# Shaping a minibinder for a putative steroid isomerase

The target is a putative steroid delta-isomerase domain protein from Bdellovibrionota.

Target sequence: MTTEQRVALVQGQLEAYNARDIEKFCSFYHADVTAYRLGQDVPFMVGMEAFRKSYGEKFKNTPDLHCTLKSRIVLNGKVLDEESVVPSGSHVVAIYDFKDGLIKDIWFVY

Starting binder: GKMEKELKKLSKSDNPEIRELVKQFKELMKIKEKLGGRNIHADPEFMAKFDEFEDKLQKLMKEHPKELADFNFIVVQQFLAK

The predicted pose of the binder on its target:
């Protein structure tokens, strides 16, 4: 995968998130997608079924949902997005890694 | 909604540690509400209570994964993922 392809996946899911388009959002992710809090050995979300359920309900129930990209770093095959989300008030860095041309692993930093 | 129903169910759990976990979650939600959309992860009171809560959740998820699965989903939505 090229750097441009990695960024395109991450940008694509951000735009789908802000459109609350669950099918397009999930299309950027691997079937085995796994999400972690950085520093924790147990992931809090494993696989597409859990992923779709989590974000699908958030999209459905949160008509004012918006994620603002504050900064982006691309380094050594990973993409790091600093994000601010309303209405939850979350402010995180999401670290994305890839497999088979799709986003496979996510680490959230608080 | 689904969160209120799940919290009501777990408040009646036979496990006192799970009942305490729900109490801690509600305390975190009150702090989040007071912050009014400001960054919860930058607030010292929130983070001190959240770290304690998350340690307990991780322990109890290993012991009672079925009972806590829907609750963990709510925690993810409220505090952990974008």
């Amino acid at each position: 995968m090229t750097t441009e392809q990695r960024v395109a996946l991450v940008q694509g899911q951000l735009e789908a998130y802000n459109a609350r388009d669950i099918e397009k959002f999930c299309s950027f992710y691997h079937a085995d997608v796994t999400a972690y809090r950085l520093g924790q050995d147990v992931p809090f979300m494993v696989g597409m079924e859990a992923f779709r359920k989590s974000y699908g309900e958030k999209f459905k129930n949160t008509p004012d949902l918006h994620c603002t990209l504050k900064s982006r770093i691309v380094l050594n095959g990973k993409v790091l997005d600093e994000e601010s989300v309303v209405p939850s008030g979350s402010h995180v860095v999401a670290i994305y890694d890839f497999k088979d041309g799709l986003i496979k692993d996510i680490w959230f930093v608080y | 909604g689904k969160m209120e129903k799940e919290l009501k169910k777990l408040s009646k759990s036979d496990n006192p540690e799970i009942r305490e976990l729900v109490k801690q979650f509600k305390e975190l939600m009150k702090i989040k509400e007071k912050l009014g959309g400001r960054n919860i992860h930058a607030d010292p009171e929130f983070m001190a209570k959240f770290d304690e809560f998350e340690d307990k959740l991780q322990k109890l998820m290993k012991e009672h994964p079925k009972e806590l699965a829907d609750f963990n989903f709510i925690v993810v939505q409220q505090f952990l993922a974008k």

Nothing here is measured in a lab: the structures and the effect of every mutation are computed predictions.

## The binder's tail, helices and central loop

Step 1 makes three mutations in the starting binder, our first parent: Glu54Asp in helix 3, Leu80Val in helix 4 and Lys82Arg in the C-terminal tail. Predicted binding is unchanged, so the parent stays. Asp54 and Arg82 keep the salt bridges to target Arg37 and Glu83, respectively, while Val80 leaves target Phe44 but stays against Tyr110. These conservative swaps seem to preserve enough of the original chemistry.

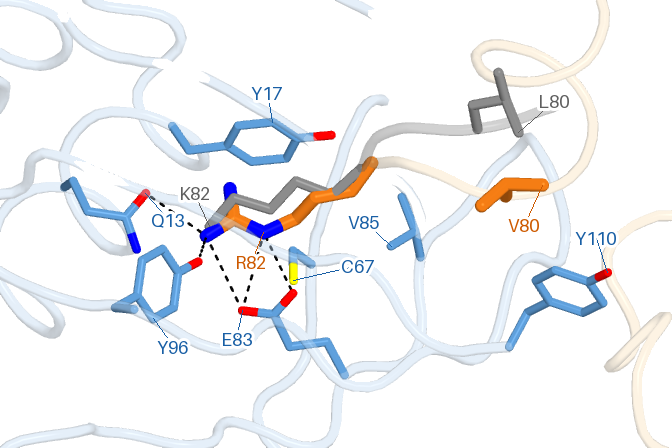
Lys82Arg and Leu80Val, with old side chains in gray, new ones in orange and target residues, including Tyr17, Glu83 and Tyr110, in blue. Dashes in these pictures mark polar contacts in a single prediction; the text goes by what most predictions agree on, which may be fewer bonds.

Step 2, Arg38Asp, reverses a charge in the central loop between helices 2 and 3, and computed binding holds level. The arginine only grazes target Gly89 and the aspartate only grazes Ser88, so charge here probably matters little in this parent. The mutation is dropped.

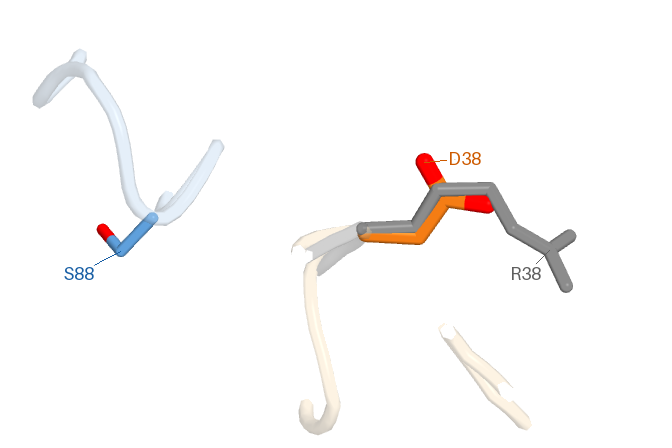
Arg38Asp beside target Ser88, with the old binder overlaid on the new pose.

Step 3 combines Met47Tyr in helix 3 with Phe73Tyr and Phe79Ser in helix 4, and underperforms in silico. In the parent, which stays, Phe73 rests on target Lys53, Ser54 and Glu57, while the other two hardly reach the target. The variant cannot be placed reliably, leaving the cause open.

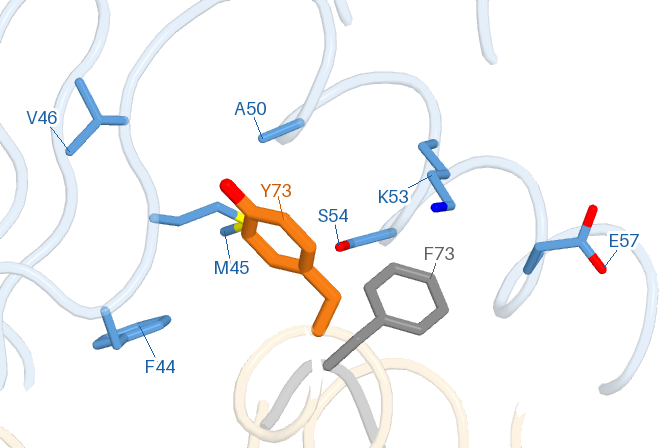
Phe73Tyr with target residues including Lys53, Ser54 and Glu57.

With Ala81Leu in the tail, step 4, predicted affinity rises. Alanine sits against target Phe44 and Phe108, whereas leucine reaches Met45, Ser54, Tyr55 and Lys58. The larger side chain probably buries more nonpolar surface, outweighing the salt bridges lost by binder Lys2 and Asp70. This becomes the parent.

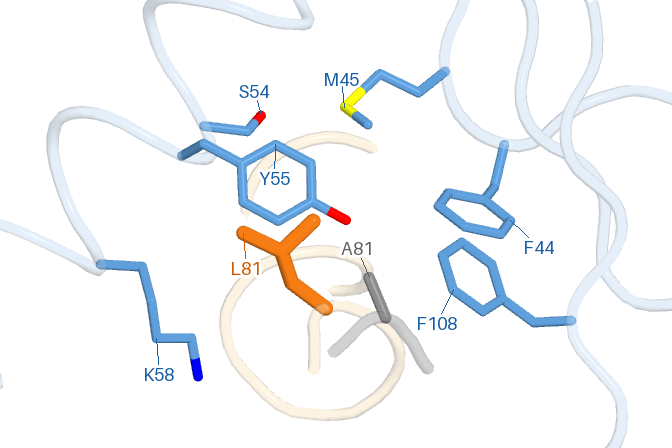
Ala81Leu among target Phe44, Met45, Ser54, Tyr55, Lys58 and Phe108.

Step 5 puts Asn39His in the central loop, and predicted binding is improved. The parent's asparagine simply lies against target Gly89. Histidine keeps that contact and adds hydrogen bonds to the target backbone at Ser88 and Gly89, while binder Arg38 gains one to the backbone of target Pro87. The two loops appear to pair more closely, and His39 is carried forward.

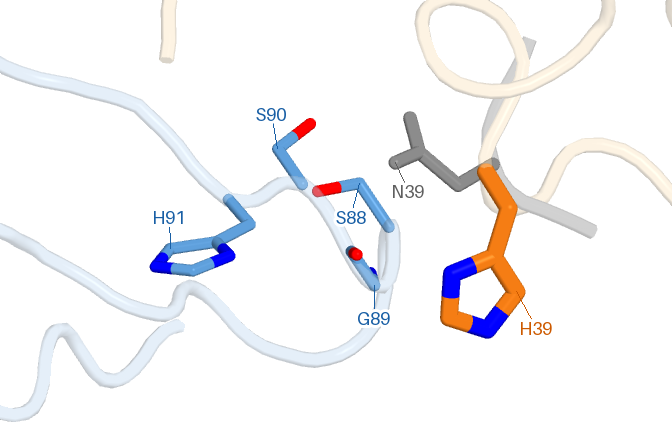
Asn39His alongside target Ser88, Gly89, Ser90 and His91.

Step 6 tries Met47Tyr alone, and computed binding goes down. Both side chains merely brush target Arg37, so the contacts offer no explanation. Methionine stays.

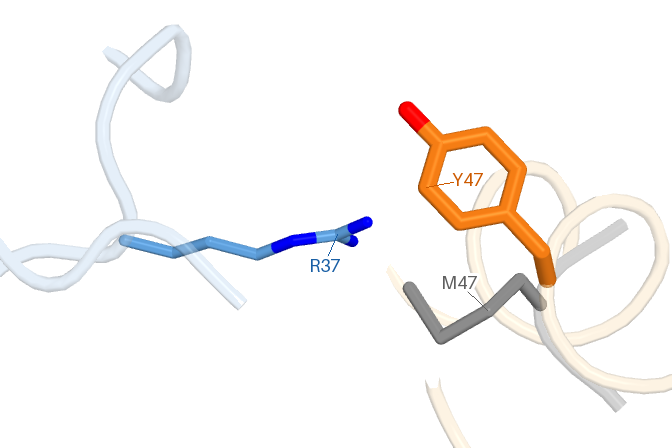
Met47Tyr near target Arg37.

In step 7, Arg38Tyr, Gln77Asn (helix 4) and Leu81Tyr arrive together, and predicted affinity falls sharply. Tyr81 gives up leucine's contacts with target Met45, Ser54 and Tyr55, Asn77 no longer reaches target Glu57, and Tyr38 trades a hydrogen bond with target Pro87 for one with Asp64. The whole binder shifts. Tyrosine may fit poorly at 81, but no single mutation can be blamed, and all are dropped.

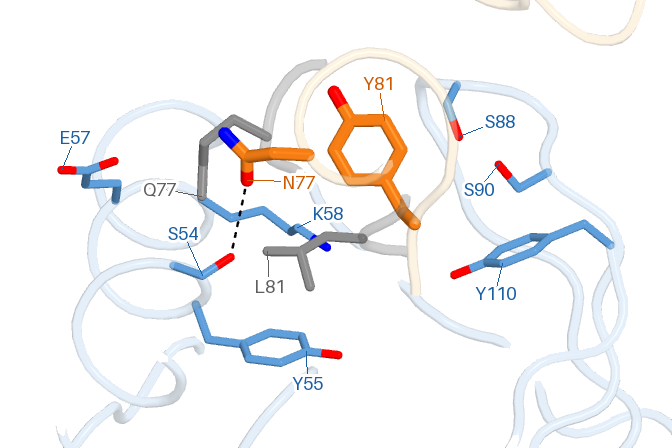
Leu81Tyr and Gln77Asn with target residues including Ser54, Tyr55, Lys58 and Ser88.

Step 8 brings Arg38Lys, Glu54Gln and Leu81Ala, leaving predicted binding about the same. Lys38 loses the hydrogen bond to target Pro87, Gln54 loses the salt bridge to target Arg37, and Ala81 retains only glancing contacts. Binder Gln77 gains a hydrogen bond to target Ser54, but that hardly explains why the losses cost so little. The parent stands.

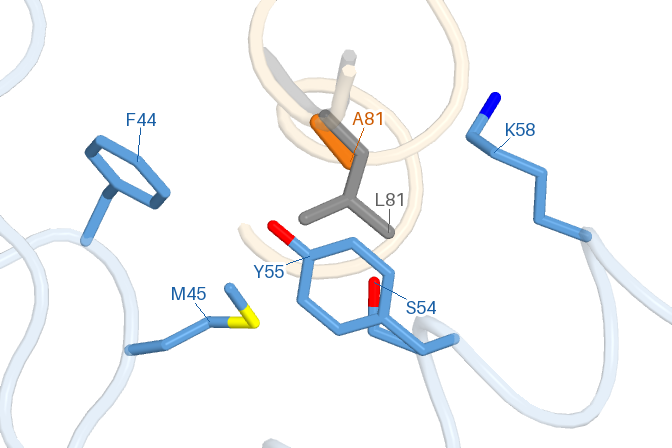
Leu81Ala facing target Phe44, Met45, Ser54, Tyr55 and Lys58.

## Helix 4 and the target's aromatic residues

Step 9 is Leu80Arg, and predicted binding is greatly reduced. Leucine lies against target Phe44 and Tyr110. Arginine loses Phe44 and brings a positive charge close to target Arg37, and the binder shifts. Repulsion and lost nonpolar packing are the likely causes, and Leu80 stays.

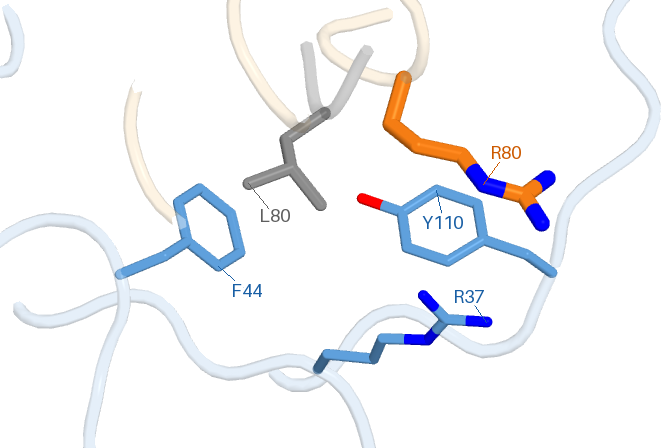
Leu80Arg with target Arg37, Phe44 and Tyr110.

Step 10 combines Asp14Lys, Gln77Leu and Lys82Pro, and outperforms the parent in silico. Binder position 14, in a loop, makes no lasting target contact either way. Leu77 replaces a hydrogen bond to target Ser54 with packing and still touches Glu57. Pro82 gives up lysine's salt bridge to target Glu83, but keeps the backbone hydrogen bond to Tyr17 and the contact with Phe108, and adds Val92. Nonpolar packing may suit this patch better, though the mutations are not tested separately. All three enter the parent.

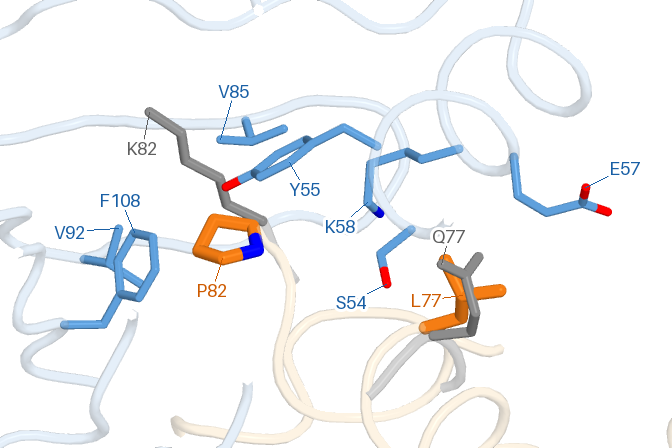
Lys82Pro and Gln77Leu with target residues including Ser54, Glu57, Val92 and Phe108.

With Glu54Trp, Asn72Trp and Pro82Met in step 11, computed binding goes down steeply. The mutations replace a salt bridge partner of target Arg37, a helix 4 residue that hydrogen-bonds to the backbone of target Phe44, and the proline against target Val92. Two bulky tryptophans may crowd the interface, but without a dependable pose this is a guess. None is kept.

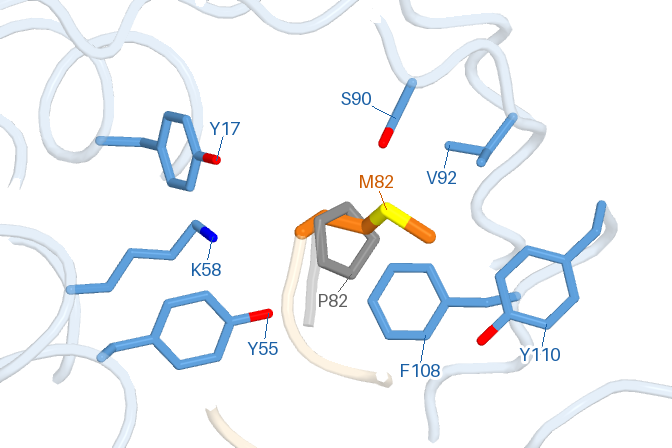
Pro82Met among target residues including Tyr17, Val92 and Phe108.

Step 12 makes Leu81Ala on its own, and predicted affinity falls a long way. Alanine keeps a backbone hydrogen bond to target Lys58 but loses the packing there and on Met45, Ser54 and Tyr55. The central loop also sheds hydrogen bonds to target Pro87 and Gly89. Leucine stays. Since the same mutation is tolerated in step 8, its cost seems to depend on the surrounding sequence, perhaps including binder positions 77 and 82.

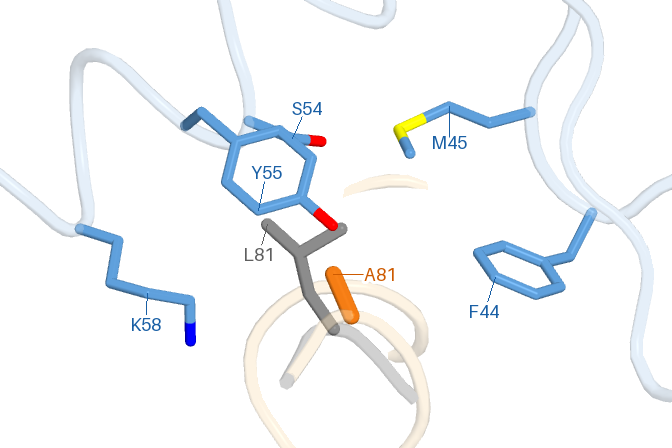
Leu81Ala beside target Phe44, Met45, Ser54, Tyr55 and Lys58.

## Helix 3 and the adjoining loop

Step 13, Lys62Glu in helix 3, makes no real difference to predicted binding and is not kept. Lysine only skims target Val42 and glutamate has no consistent partner, which suggests a position at the margin of the interface.

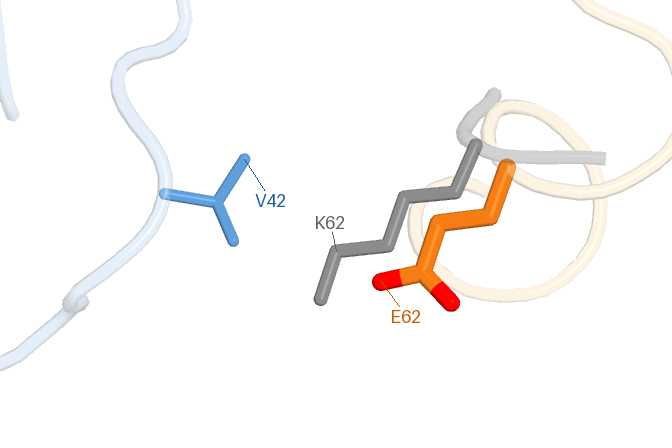
Lys62Glu near target Val42.

Step 14 joins Ala42Glu in the central loop to Phe50Leu and Glu54Gln in helix 3, and computed binding goes up. Gln54 exchanges the salt bridge with target Arg37 for hydrogen bonds to both Arg37 and Gln40, as an amide can both accept and donate. Binder Glu42 and Leu50 make only slight contact, while Met47 settles against target Tyr110. Glu54Gln also appears in step 8 without a net gain, so the credit belongs to the trio, which is carried forward.

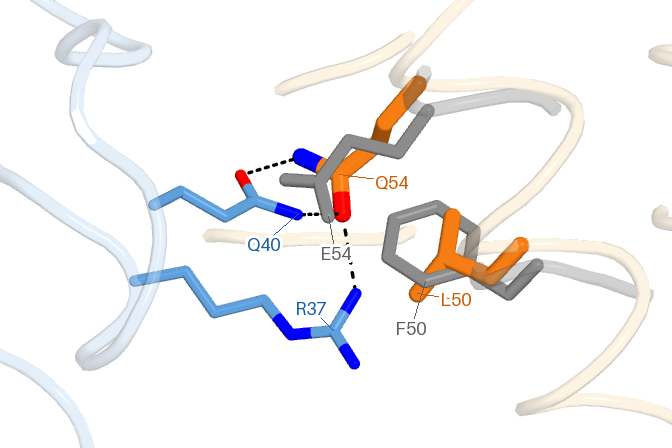
Glu54Gln and Phe50Leu with target Arg37 and Gln40.

In step 15, the central loop mutation His41Gln underperforms in silico. Both residues touch target Tyr110, and glutamine even adds a hydrogen bond to the backbone of target His91, but binder Arg38 loses its bond to target Pro87. Histidine, which stays, may hold the loop in a more suitable shape.

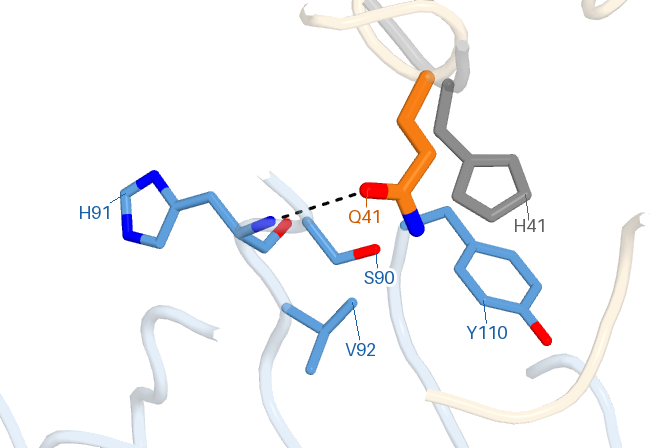
His41Gln beside target Ser90, His91, Val92 and Tyr110.

Step 16 introduces His39Leu, Gln58Met and Leu81Phe, and predicted binding is strongly reduced. Three contact sites change at once: His39 at the target's Ser88 loop, Gln58 of helix 3 at target Gln40, and Leu81 at target Met45 and Tyr55. No trustworthy pose emerges to show which matters most, and the parent is retained.

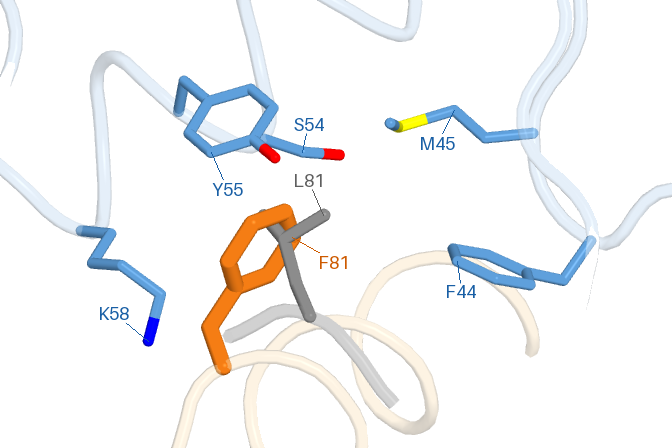
Leu81Phe overlaid on the earlier design's pose, with target residues including Met45, Tyr55 and Lys58.

Step 17 shortens a side chain with Gln58Asn, and predicted affinity holds steady. Asparagine still hydrogen-bonds to target Gln40 and touches Val42, although binder Gln54 loses its own bond to Gln40. Either amide appears to serve, and the parent keeps glutamine.

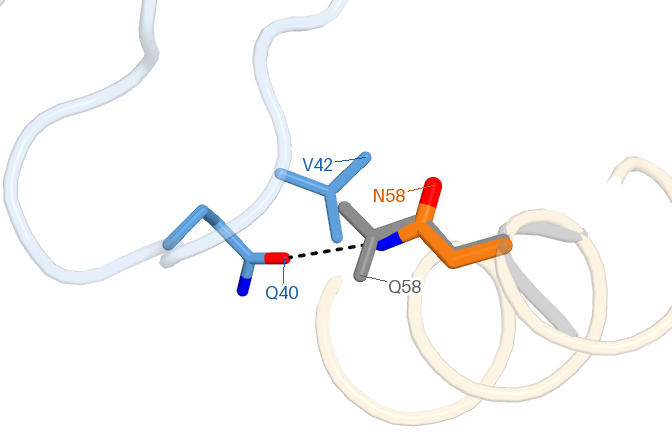
Gln58Asn with target Gln40 and Val42.

## The interface as a whole

The best design comes from step 14. It carries Asp14Lys, Asn39His, Ala42Glu, Phe50Leu, Glu54Gln, Gln77Leu, Ala81Leu and Lys82Pro, has a confidently modelled interface, and far outperforms the starting binder in silico.

Final binder: GKMEKELKKLSKSKNPEIRELVKQFKELMKIKEKLGGRHIHEDPEFMAKLDEFQDKLQKLMKEHPKELADFNFIVVLQFLLP

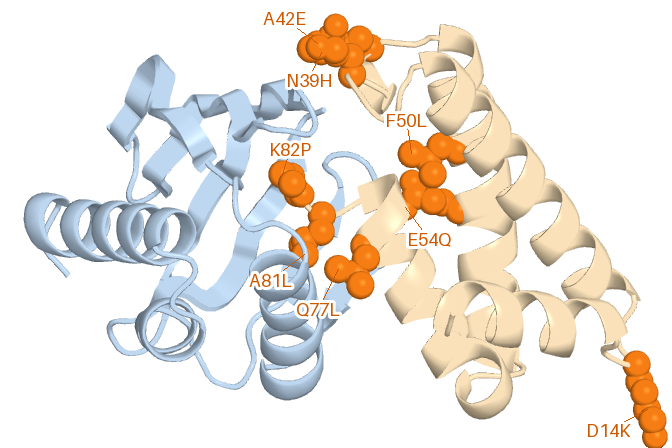
The final complex, with the target in pale blue, the binder in pale orange and side chains that differ from the start as orange spheres.

The predictions favor a nonpolar end to helix 4 and the tail. Single mutations give the clearest support to binder Leu80, against target Phe44, and Leu81, among target Met45, Ser54, Tyr55 and Lys58. Binder Phe73, Val76, Leu77 and Pro82 extend this surface, though their individual contributions are unknown.

In the central loop, they favor histidine at binder position 39, paired with the target backbone at Ser88 and Gly89, and at 41, against target Tyr110. Along helix 3, they favor methionine over tyrosine at 47, and acidic or amide side chains facing target Arg37 and Gln40, here binder Asp51, Gln54 and Gln58.

They argue against a positive charge at binder position 80 and against alanine at 81 in the later sequence. Aromatic residues at 81 and tryptophans at 54 and 72 also call for caution, although their large losses in predicted binding appear only alongside other mutations.